# Designing a nanobody against a halobacterial MarR family regulator

The target is a MarR family transcriptional regulator from Halobacteria, possibly one domain of it.

Target sequence: MRKSGKWMVLLDERILELFVESDEDYMSVSEIAEHPRIPYSSQYVGQRSRKLANHGLLYAVGNGMYTLTDEGEAYLKGEYNAAENGNAEVSTSEDAGETQDEA

Starting nanobody, numbered sequentially rather than by an antibody scheme: EVQLQASGGGLVQPGGSLRLSCAASGITSLIQVMSWYRQAPGKQREVVATIDKRLRTLYQDSVEGRFTISRDMAKNTVYLQMNSLKPEDTAVYFCNAIVHGDYITHYWGQGTQVTVSS

Modelled complex:
Amino acid sequence: MRKSGKWMVLLDERILELFVESDEDYMSVSEIAEHPRIPYSSQYVGQRSRKLANHGLLYAVGNGMYTLTDEGEAYLKGEYNAAENGNAEVSTSEDAGETQDEA
Amino acid sequence: EVQLQASGGGLVQPGGSLRLSCAASGITSLIQVMSWYRQAPGKQREVVATIDKRLRTLYQDSVEGRFTISRDMAKNTVYLQMNSLKPEDTAVYFCNAIVHGDYITHYWGQGTQVTVSS
């Protein structure tokens, strides 16, 4: 049983499921949005992908590409509580001198 | 905290090869993803190759087949083997690490210059 957070919408779960069901380890927002099970614009998919990354369920790996975190996989298995944990404090490192830009 | 030291840049002729190295130190067991980025003068920084802890790789289309990213787990070092270099590959190359501790944090190494010119 999955333990969703109040910040989550149904599209978030569809996106995460694609990473487990896909042969692809990495997917772009465009590739996600083209999938038949994703009947949403790439703009909206991009917004949700950034949200998922900010909550620690995806890694943003540059150029609009994402991959599933261990927490994202555990969430799908009901082994991670996105309501209480979620790495809600995902922050850009001030020491790295770069801000994460997922848009 | 993780620190990244990139090296191996230089001047080569078109068609030549270079191997970049990125040595990681600090809390390296928390590194999940390492990438090479490049930035040419007046252009935005772009990811060219990525490797995760399971050694699954991703390449920018323009370098696929010419560049190979690899990881030496014992040395905590990631390499970028660059073959068949073109003038368009001229850029400063940067190593990046995604560290997943209490937070997801990106760490950057210093750039190393690669110049492809006759």

Every structure and binding outcome here comes from computation rather than from measurement.

## The binder at the target's Tyr59 and Asp70

Problem: The starting nanobody is the first working design. What does alanine in place of its CDR3 residue Ile98 do?

Solution: Predicted binding is much weaker. Ile98 rests against the target's Tyr59, on a strand, and with alanine no reliable complex emerges. A lone methyl group probably covers too little of the aromatic ring. Isoleucine stays.

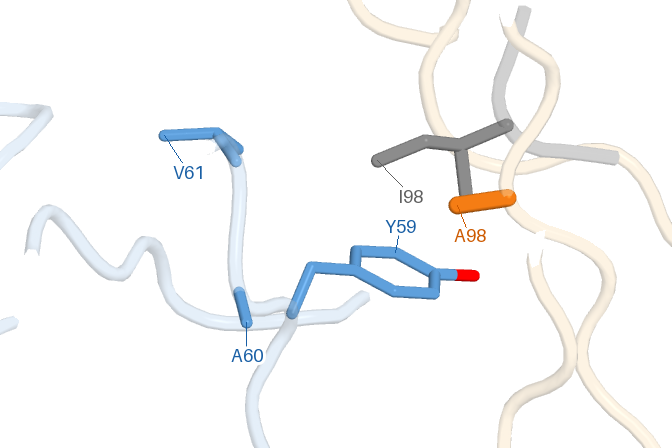
Alanine in place of Ile98 near the target's Tyr59, Ala60 and Val61, with the old side chain gray, the new one orange and target residues blue. Dashes in these pictures mark polar contacts in a single prediction; the text counts only contacts that most of the models share.

Problem: How does the binder fare with tyrosine in place of Arg54, in CDR2?

Solution: The calculation favors it. Arginine has no lasting contact with the target, whereas tyrosine hydrogen-bonds to the target's helical Asp70 as the binder shifts position. The rigid ring may present its hydroxyl more steadily than flexible arginine presents its charge. Tyr54 joins the working design.

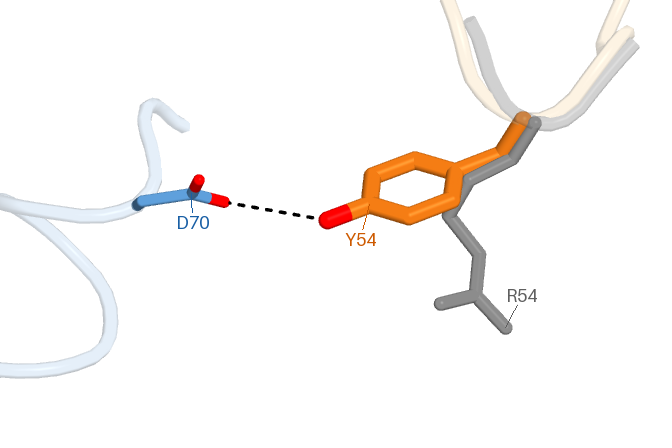
Tyrosine in place of Arg54, beside the target's Asp70.

Problem: Next door in CDR2, what follows from isoleucine in place of Lys53?

Solution: This change is expected to reduce affinity sharply. Lys53 forms a salt bridge with the target's Asp70, and the isoleucine design cannot be placed with confidence. A hydrocarbon side chain offers a carboxylate neither charge nor hydrogen bonds, which likely explains the loss. Lysine is kept.

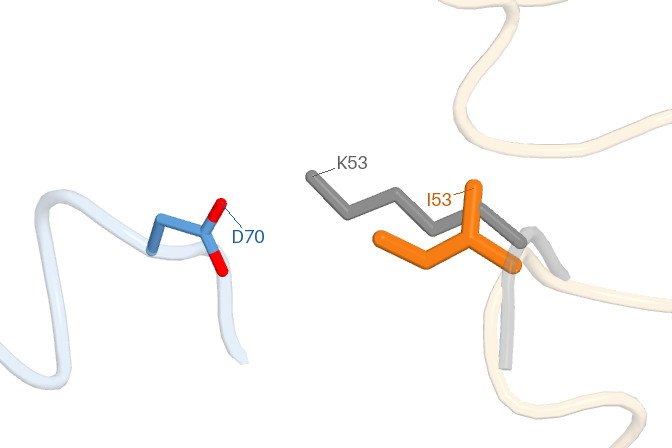
Isoleucine in place of Lys53, laid onto the earlier pose beside the target's Asp70.

Problem: What is the effect of leucine in place of Ile104, in CDR3?

Solution: It is predicted to impair binding severely. Ile104 lies against the target's Tyr59, while its isomer yields no dependable binding mode. The two are similarly hydrophobic but branch at different carbons, so shape appears to matter here. Ile104 remains.

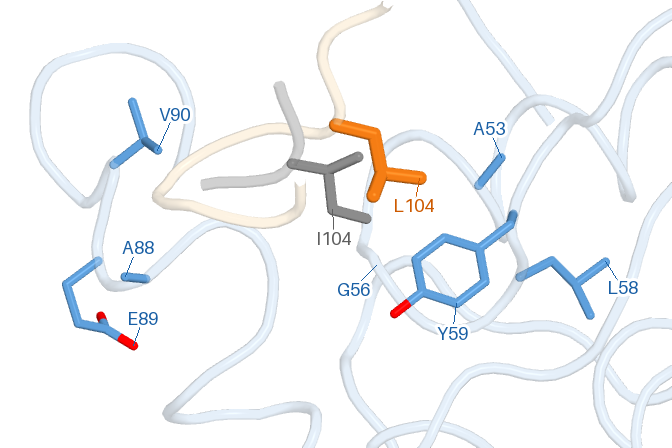
Leucine in place of Ile104, among target residues including Gly56, Tyr59, Ala88 and Val90.

## Position 107 in CDR3 and position 54 in CDR2

Problem: What happens with lysine in place of the binder's Tyr107?

Solution: Predicted binding is essentially unchanged. Tyrosine only grazes the target's Ser93, and lysine finds no regular partner, so little seems to be at stake. The binder's His100 also loses touch with the target's Thr69, without evident cost. The working design keeps tyrosine.

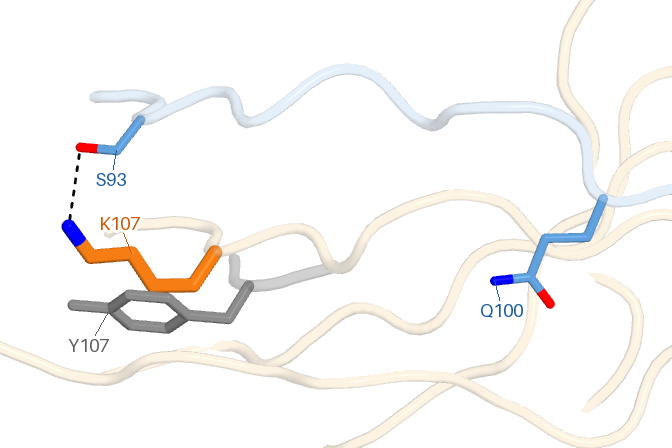
Lysine in place of Tyr107, with the target's Ser93 and Gln100.

Problem: How does alanine in place of the binder's Tyr54 compare?

Solution: The calculation strongly disfavors it. The hydrogen bond to the target's Asp70 disappears, presumably because alanine has neither the reach nor a donor group. The binder shifts and its framework Val47 meets the target's Asn63, but that does not compensate. Tyr54 stays.

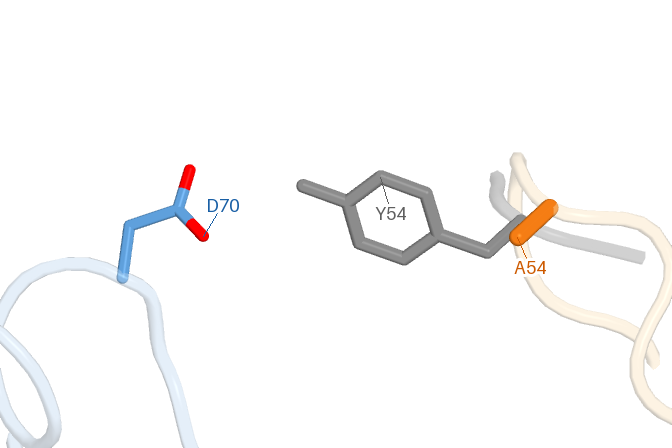
Alanine in place of Tyr54, near the target's Asp70.

Problem: Back in CDR3, what does asparagine in place of Tyr107 bring?

Solution: The calculation has no real preference. The faint contact with the target's Ser93 goes, and the binder's His100 again leaves the target's Thr69. With both a long charged residue and a short neutral one tolerated, position 107 looks peripheral. The change is not adopted.

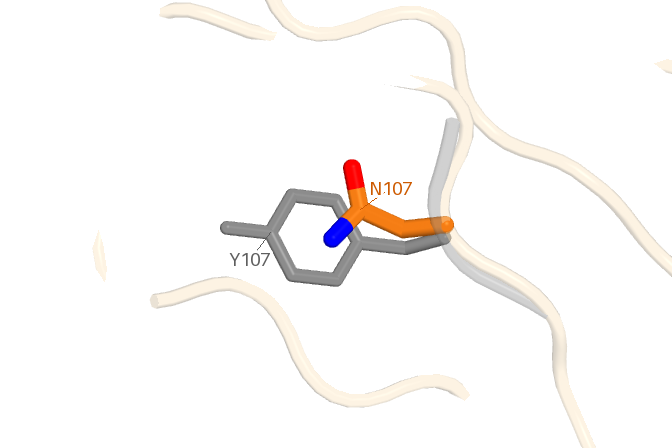
Asparagine in place of Tyr107, with the old binder laid onto the new pose and no target residue close enough to draw.

Problem: What comes of leucine in place of the binder's Tyr54?

Solution: A large drop in affinity is expected. Leucine cannot replace the hydrogen bond to the target's Asp70, makes no stable contact of its own, and leaves the binder repositioned. Hydrophobic bulk alone is apparently insufficient, and tyrosine is retained.

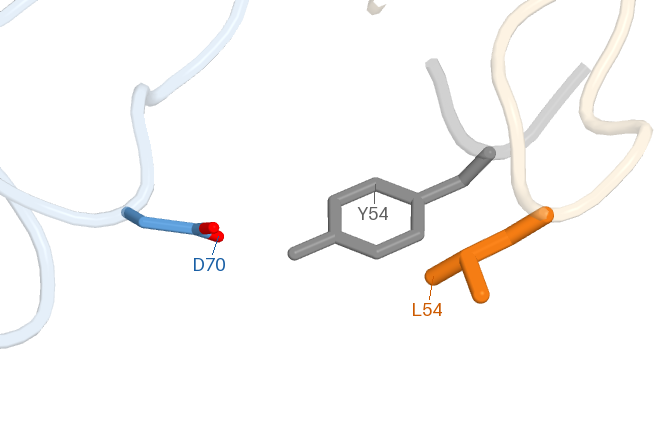
Leucine in place of Tyr54, near the target's Asp70.

Problem: And aspartate in place of the same Tyr54?

Solution: Predicted binding is far weaker. Tyrosine's bond to the target's Asp70 gives way to a complex too uncertain to interpret. Aspartate is short, normally cannot donate a hydrogen bond, and may repel Asp70. Tyrosine stays, its combination of reach and hydroxyl being the likely advantage.

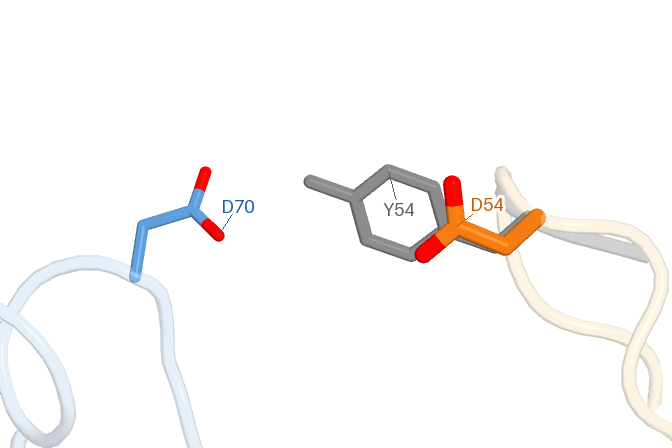
Aspartate in place of Tyr54, laid onto the earlier pose near the target's Asp70.

## CDR2 beside the target's Tyr26

Problem: How does the binder respond to tyrosine in place of Ile51?

Solution: The change is heavily disfavored by the calculation. Ile51 only brushes the target's loop residue Tyr26, yet the tyrosine design has no trustworthy placement. So light a contact does not explain this. Position 51 usually points into a nanobody's own fold, where a ring might disturb CDR2. Isoleucine is kept.

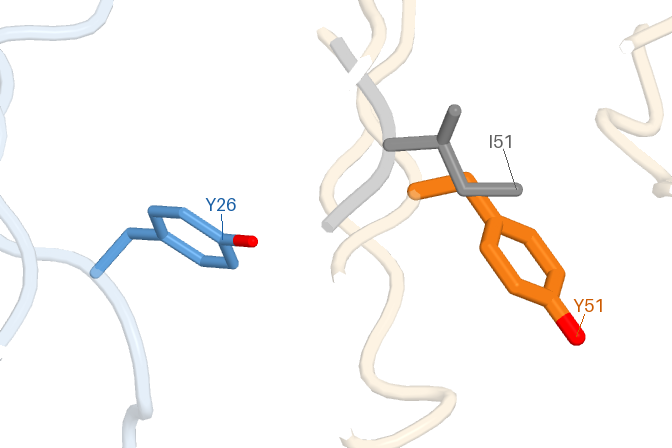
Tyrosine in place of Ile51, near the target's Tyr26.

Problem: What does lysine in place of the binder's Thr57 do?

Solution: Expected affinity stays about level. Both residues merely skim the target's Tyr26, so the new charge seems to have nothing to engage. The binder moves and its His100 parts from the target's Thr69, with little consequence. The working design keeps threonine.

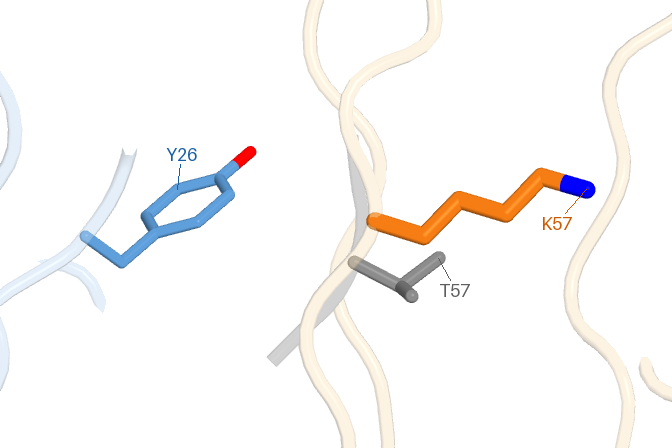
Lysine in place of Thr57, near the target's Tyr26.

Problem: What about tryptophan in place of the binder's Leu58?

Solution: Binding is predicted to be much the same. Either side chain nestles against the target's Tyr26 and Met65. In a shifted pose, the binder's Tyr37 hydrogen-bonds to the backbone of the target's Val61, and its Val47 gains packing and a backbone hydrogen bond with the target's Asn63. Meanwhile the His100 contact with Thr69 is lost. Added contacts need not mean a better prediction, and leucine stays.

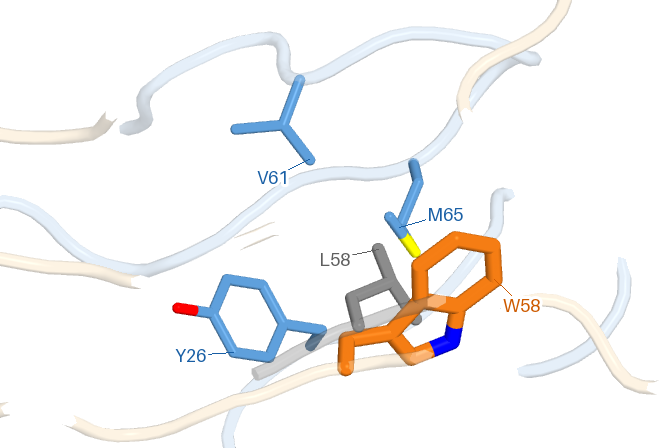
Tryptophan in place of Leu58, with the target's Tyr26, Val61 and Met65.

Problem: What results from lysine in place of the binder's Thr50?

Solution: This is predicted to impair binding greatly. Threonine sits against the target's Tyr26 and Val61, whereas lysine produces no convincing complex. A long, charged side chain probably fits poorly against this largely nonpolar patch. Thr50 remains.

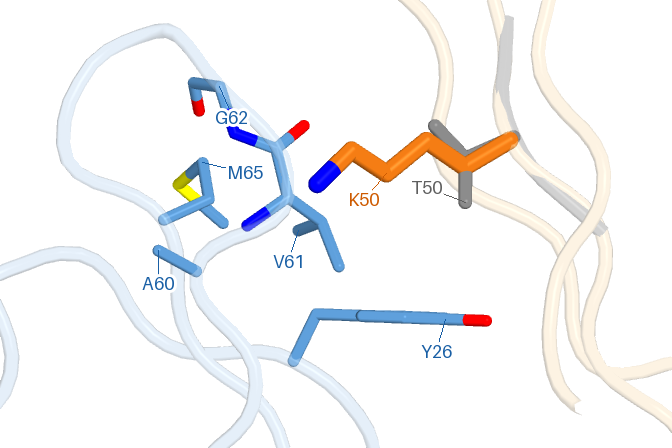
Lysine in place of Thr50, laid onto the earlier pose near the target's Tyr26, Val61 and Met65.

## The CDR loops around Tyr59, Tyr26 and the target's tail

Problem: In CDR3, how does arginine in place of His100 fare?

Solution: It is expected to enhance affinity. Histidine hydrogen-bonds to the target's Tyr59 and touches Tyr59, Thr69 and Glu71. Arginine keeps the Tyr59 bond, forms a salt bridge with Glu71, and both lies against and hydrogen-bonds to Asn87 and the Gly56 backbone. Its length, charge and spread of donor groups plausibly suit this oxygen-rich spot. Elsewhere, the binder's Tyr54 and Trp108 gain packing with the target's Asp70 and Ala96, respectively. Arg100 enters the working design.

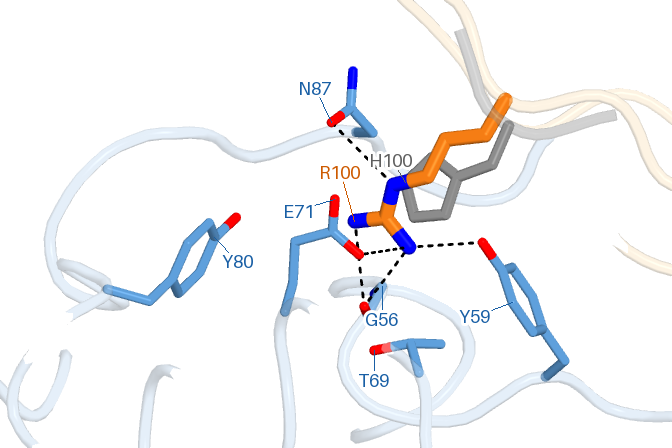
Arginine in place of His100, with target residues including Gly56, Tyr59, Glu71 and Asn87.

Problem: In CDR2, what is the effect of phenylalanine in place of Thr57?

Solution: The calculation rates the two about equally. The ring, like threonine and lysine, makes only glancing contact with the target's Tyr26, suggesting that this side chain contributes little to the interface. Threonine is retained.

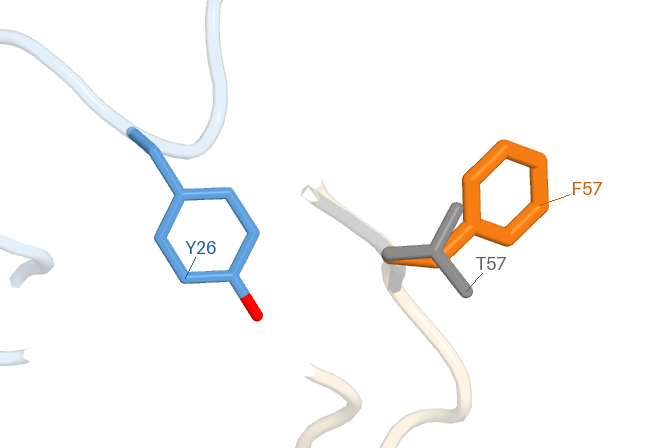
Phenylalanine in place of Thr57, near the target's Tyr26.

Problem: What happens in CDR1 with valine in place of Gln32?

Solution: Predicted binding is a great deal weaker. Glutamine leans on the target's Tyr59, and valine leaves the complex poorly defined. Although more hydrophobic, valine is shorter and branches near the backbone, so it may miss the ring or strain the loop. Gln32 stays.

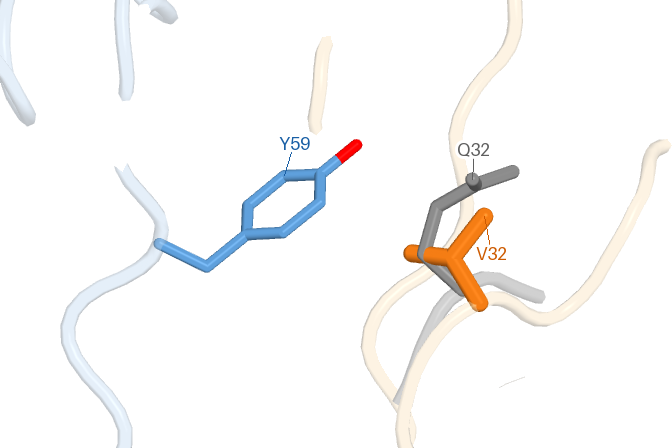
Valine in place of Gln32, laid onto the earlier pose beside the target's Tyr59.

Problem: How does tyrosine in place of Asp102, in CDR3, turn out?

Solution: It is expected to reduce affinity markedly. Asp102 has a backbone hydrogen bond with the target's Asn87, while tyrosine holds no consistent contact. The binder also loses the bond from Arg100 to Tyr59 and the packing of Tyr54 on Asp70 and Trp108 on Ala96. New contacts from its Val47 and Ile104, to the target's Asn63 and Ala88 respectively, do not make up for this. Aspartate may help shape CDR3, and it is kept.

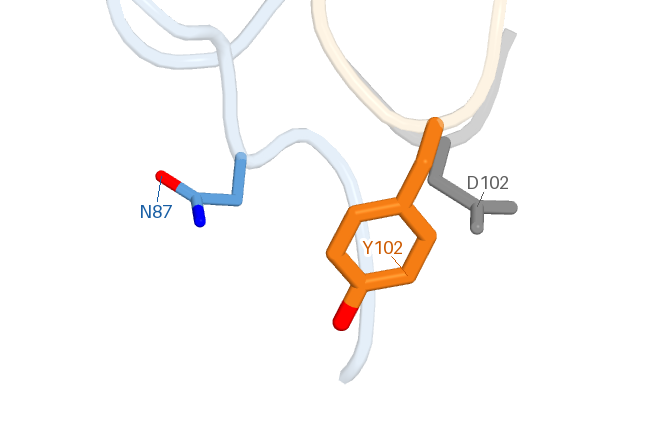
Tyrosine in place of Asp102, near the target's Asn87.

Problem: What does tryptophan in place of Ile51 do in CDR2?

Solution: The calculation disfavors it by a wide margin. Isoleucine's marginal contact with the target's Tyr26 gives way to an unreliable complex, as with tyrosine. The contacts again offer no explanation, though both results fit a lack of room within the nanobody. Ile51 remains.

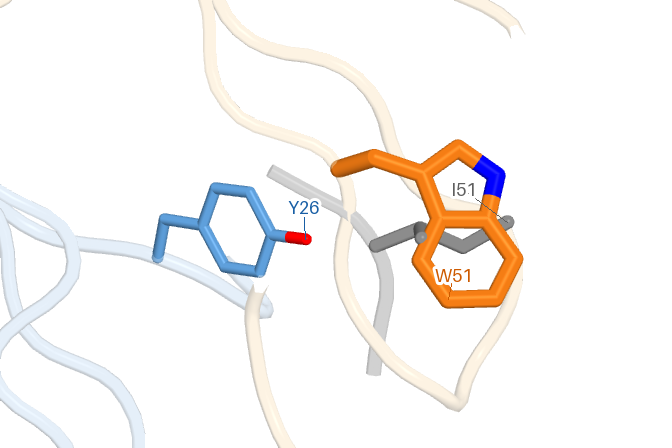
Tryptophan in place of Ile51, near the target's Tyr26.

Problem: What follows from arginine in place of His106, in CDR3?

Solution: This change is predicted to improve binding. Histidine hydrogen-bonds to Glu89 in the target's tail. Arginine lies along Glu89, forms a salt bridge with it, and hydrogen-bonds to the backbone of the target's Ala60. Linking tail and strand probably outweighs the contact lost between the binder's Trp108 and the target's Ala96 in the shifted pose. Arg106 is carried forward.

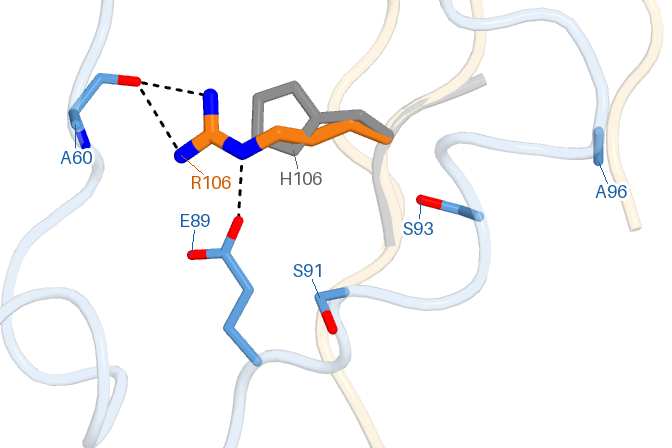
Arginine in place of His106, with target residues including Ala60 and Glu89.

## The whole interface

The best design overall carries tyrosine in place of Arg54 and arginines in place of His100 and His106. Its predicted binding is far stronger than the starting nanobody's, and its interface is modelled with confidence.

Final sequence: EVQLQASGGGLVQPGGSLRLSCAASGITSLIQVMSWYRQAPGKQREVVATIDKYLRTLYQDSVEGRFTISRDMAKNTVYLQMNSLKPEDTAVYFCNAIVRGDYITRYWGQGTQVTVSS

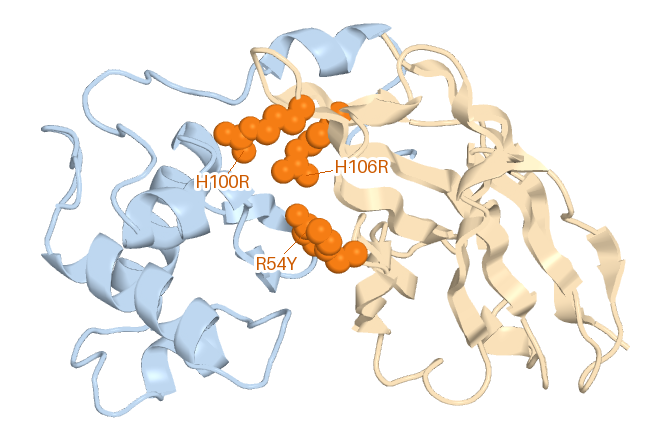
The final complex, with the target pale blue, the binder pale orange and the side chains that differ from the start as orange spheres.

The predictions favor a close fit around the target's Tyr59, provided by the binder's Gln32, Val33, Ile98 and Ile104. They also favor positive charges and hydrogen-bond donors that reach the target's acids: Lys53 and Tyr54 for Asp70, Arg100 for Glu71, and Arg106 for Glu89. Placement appears to matter as much as charge, since arginine at 54 finds no partner and lysine at 57 or 107 adds nothing.

Beside the target's Tyr26, the calculation prefers small, uncharged threonine to lysine at binder position 50 and accepts leucine or tryptophan at 58. The binder's Arg56 pairs with the target's Asp25, and its framework contacts the target's acidic tail, though no design tests these contacts directly.

The predictions argue against shortening the binder's side chains at 32 and 98, altering the branching at 104, removing the donors that face Asp70, or putting large aromatic rings at 51 or 102. Binder positions 57 and 107 tolerate the changes tried and appear to leave the most freedom.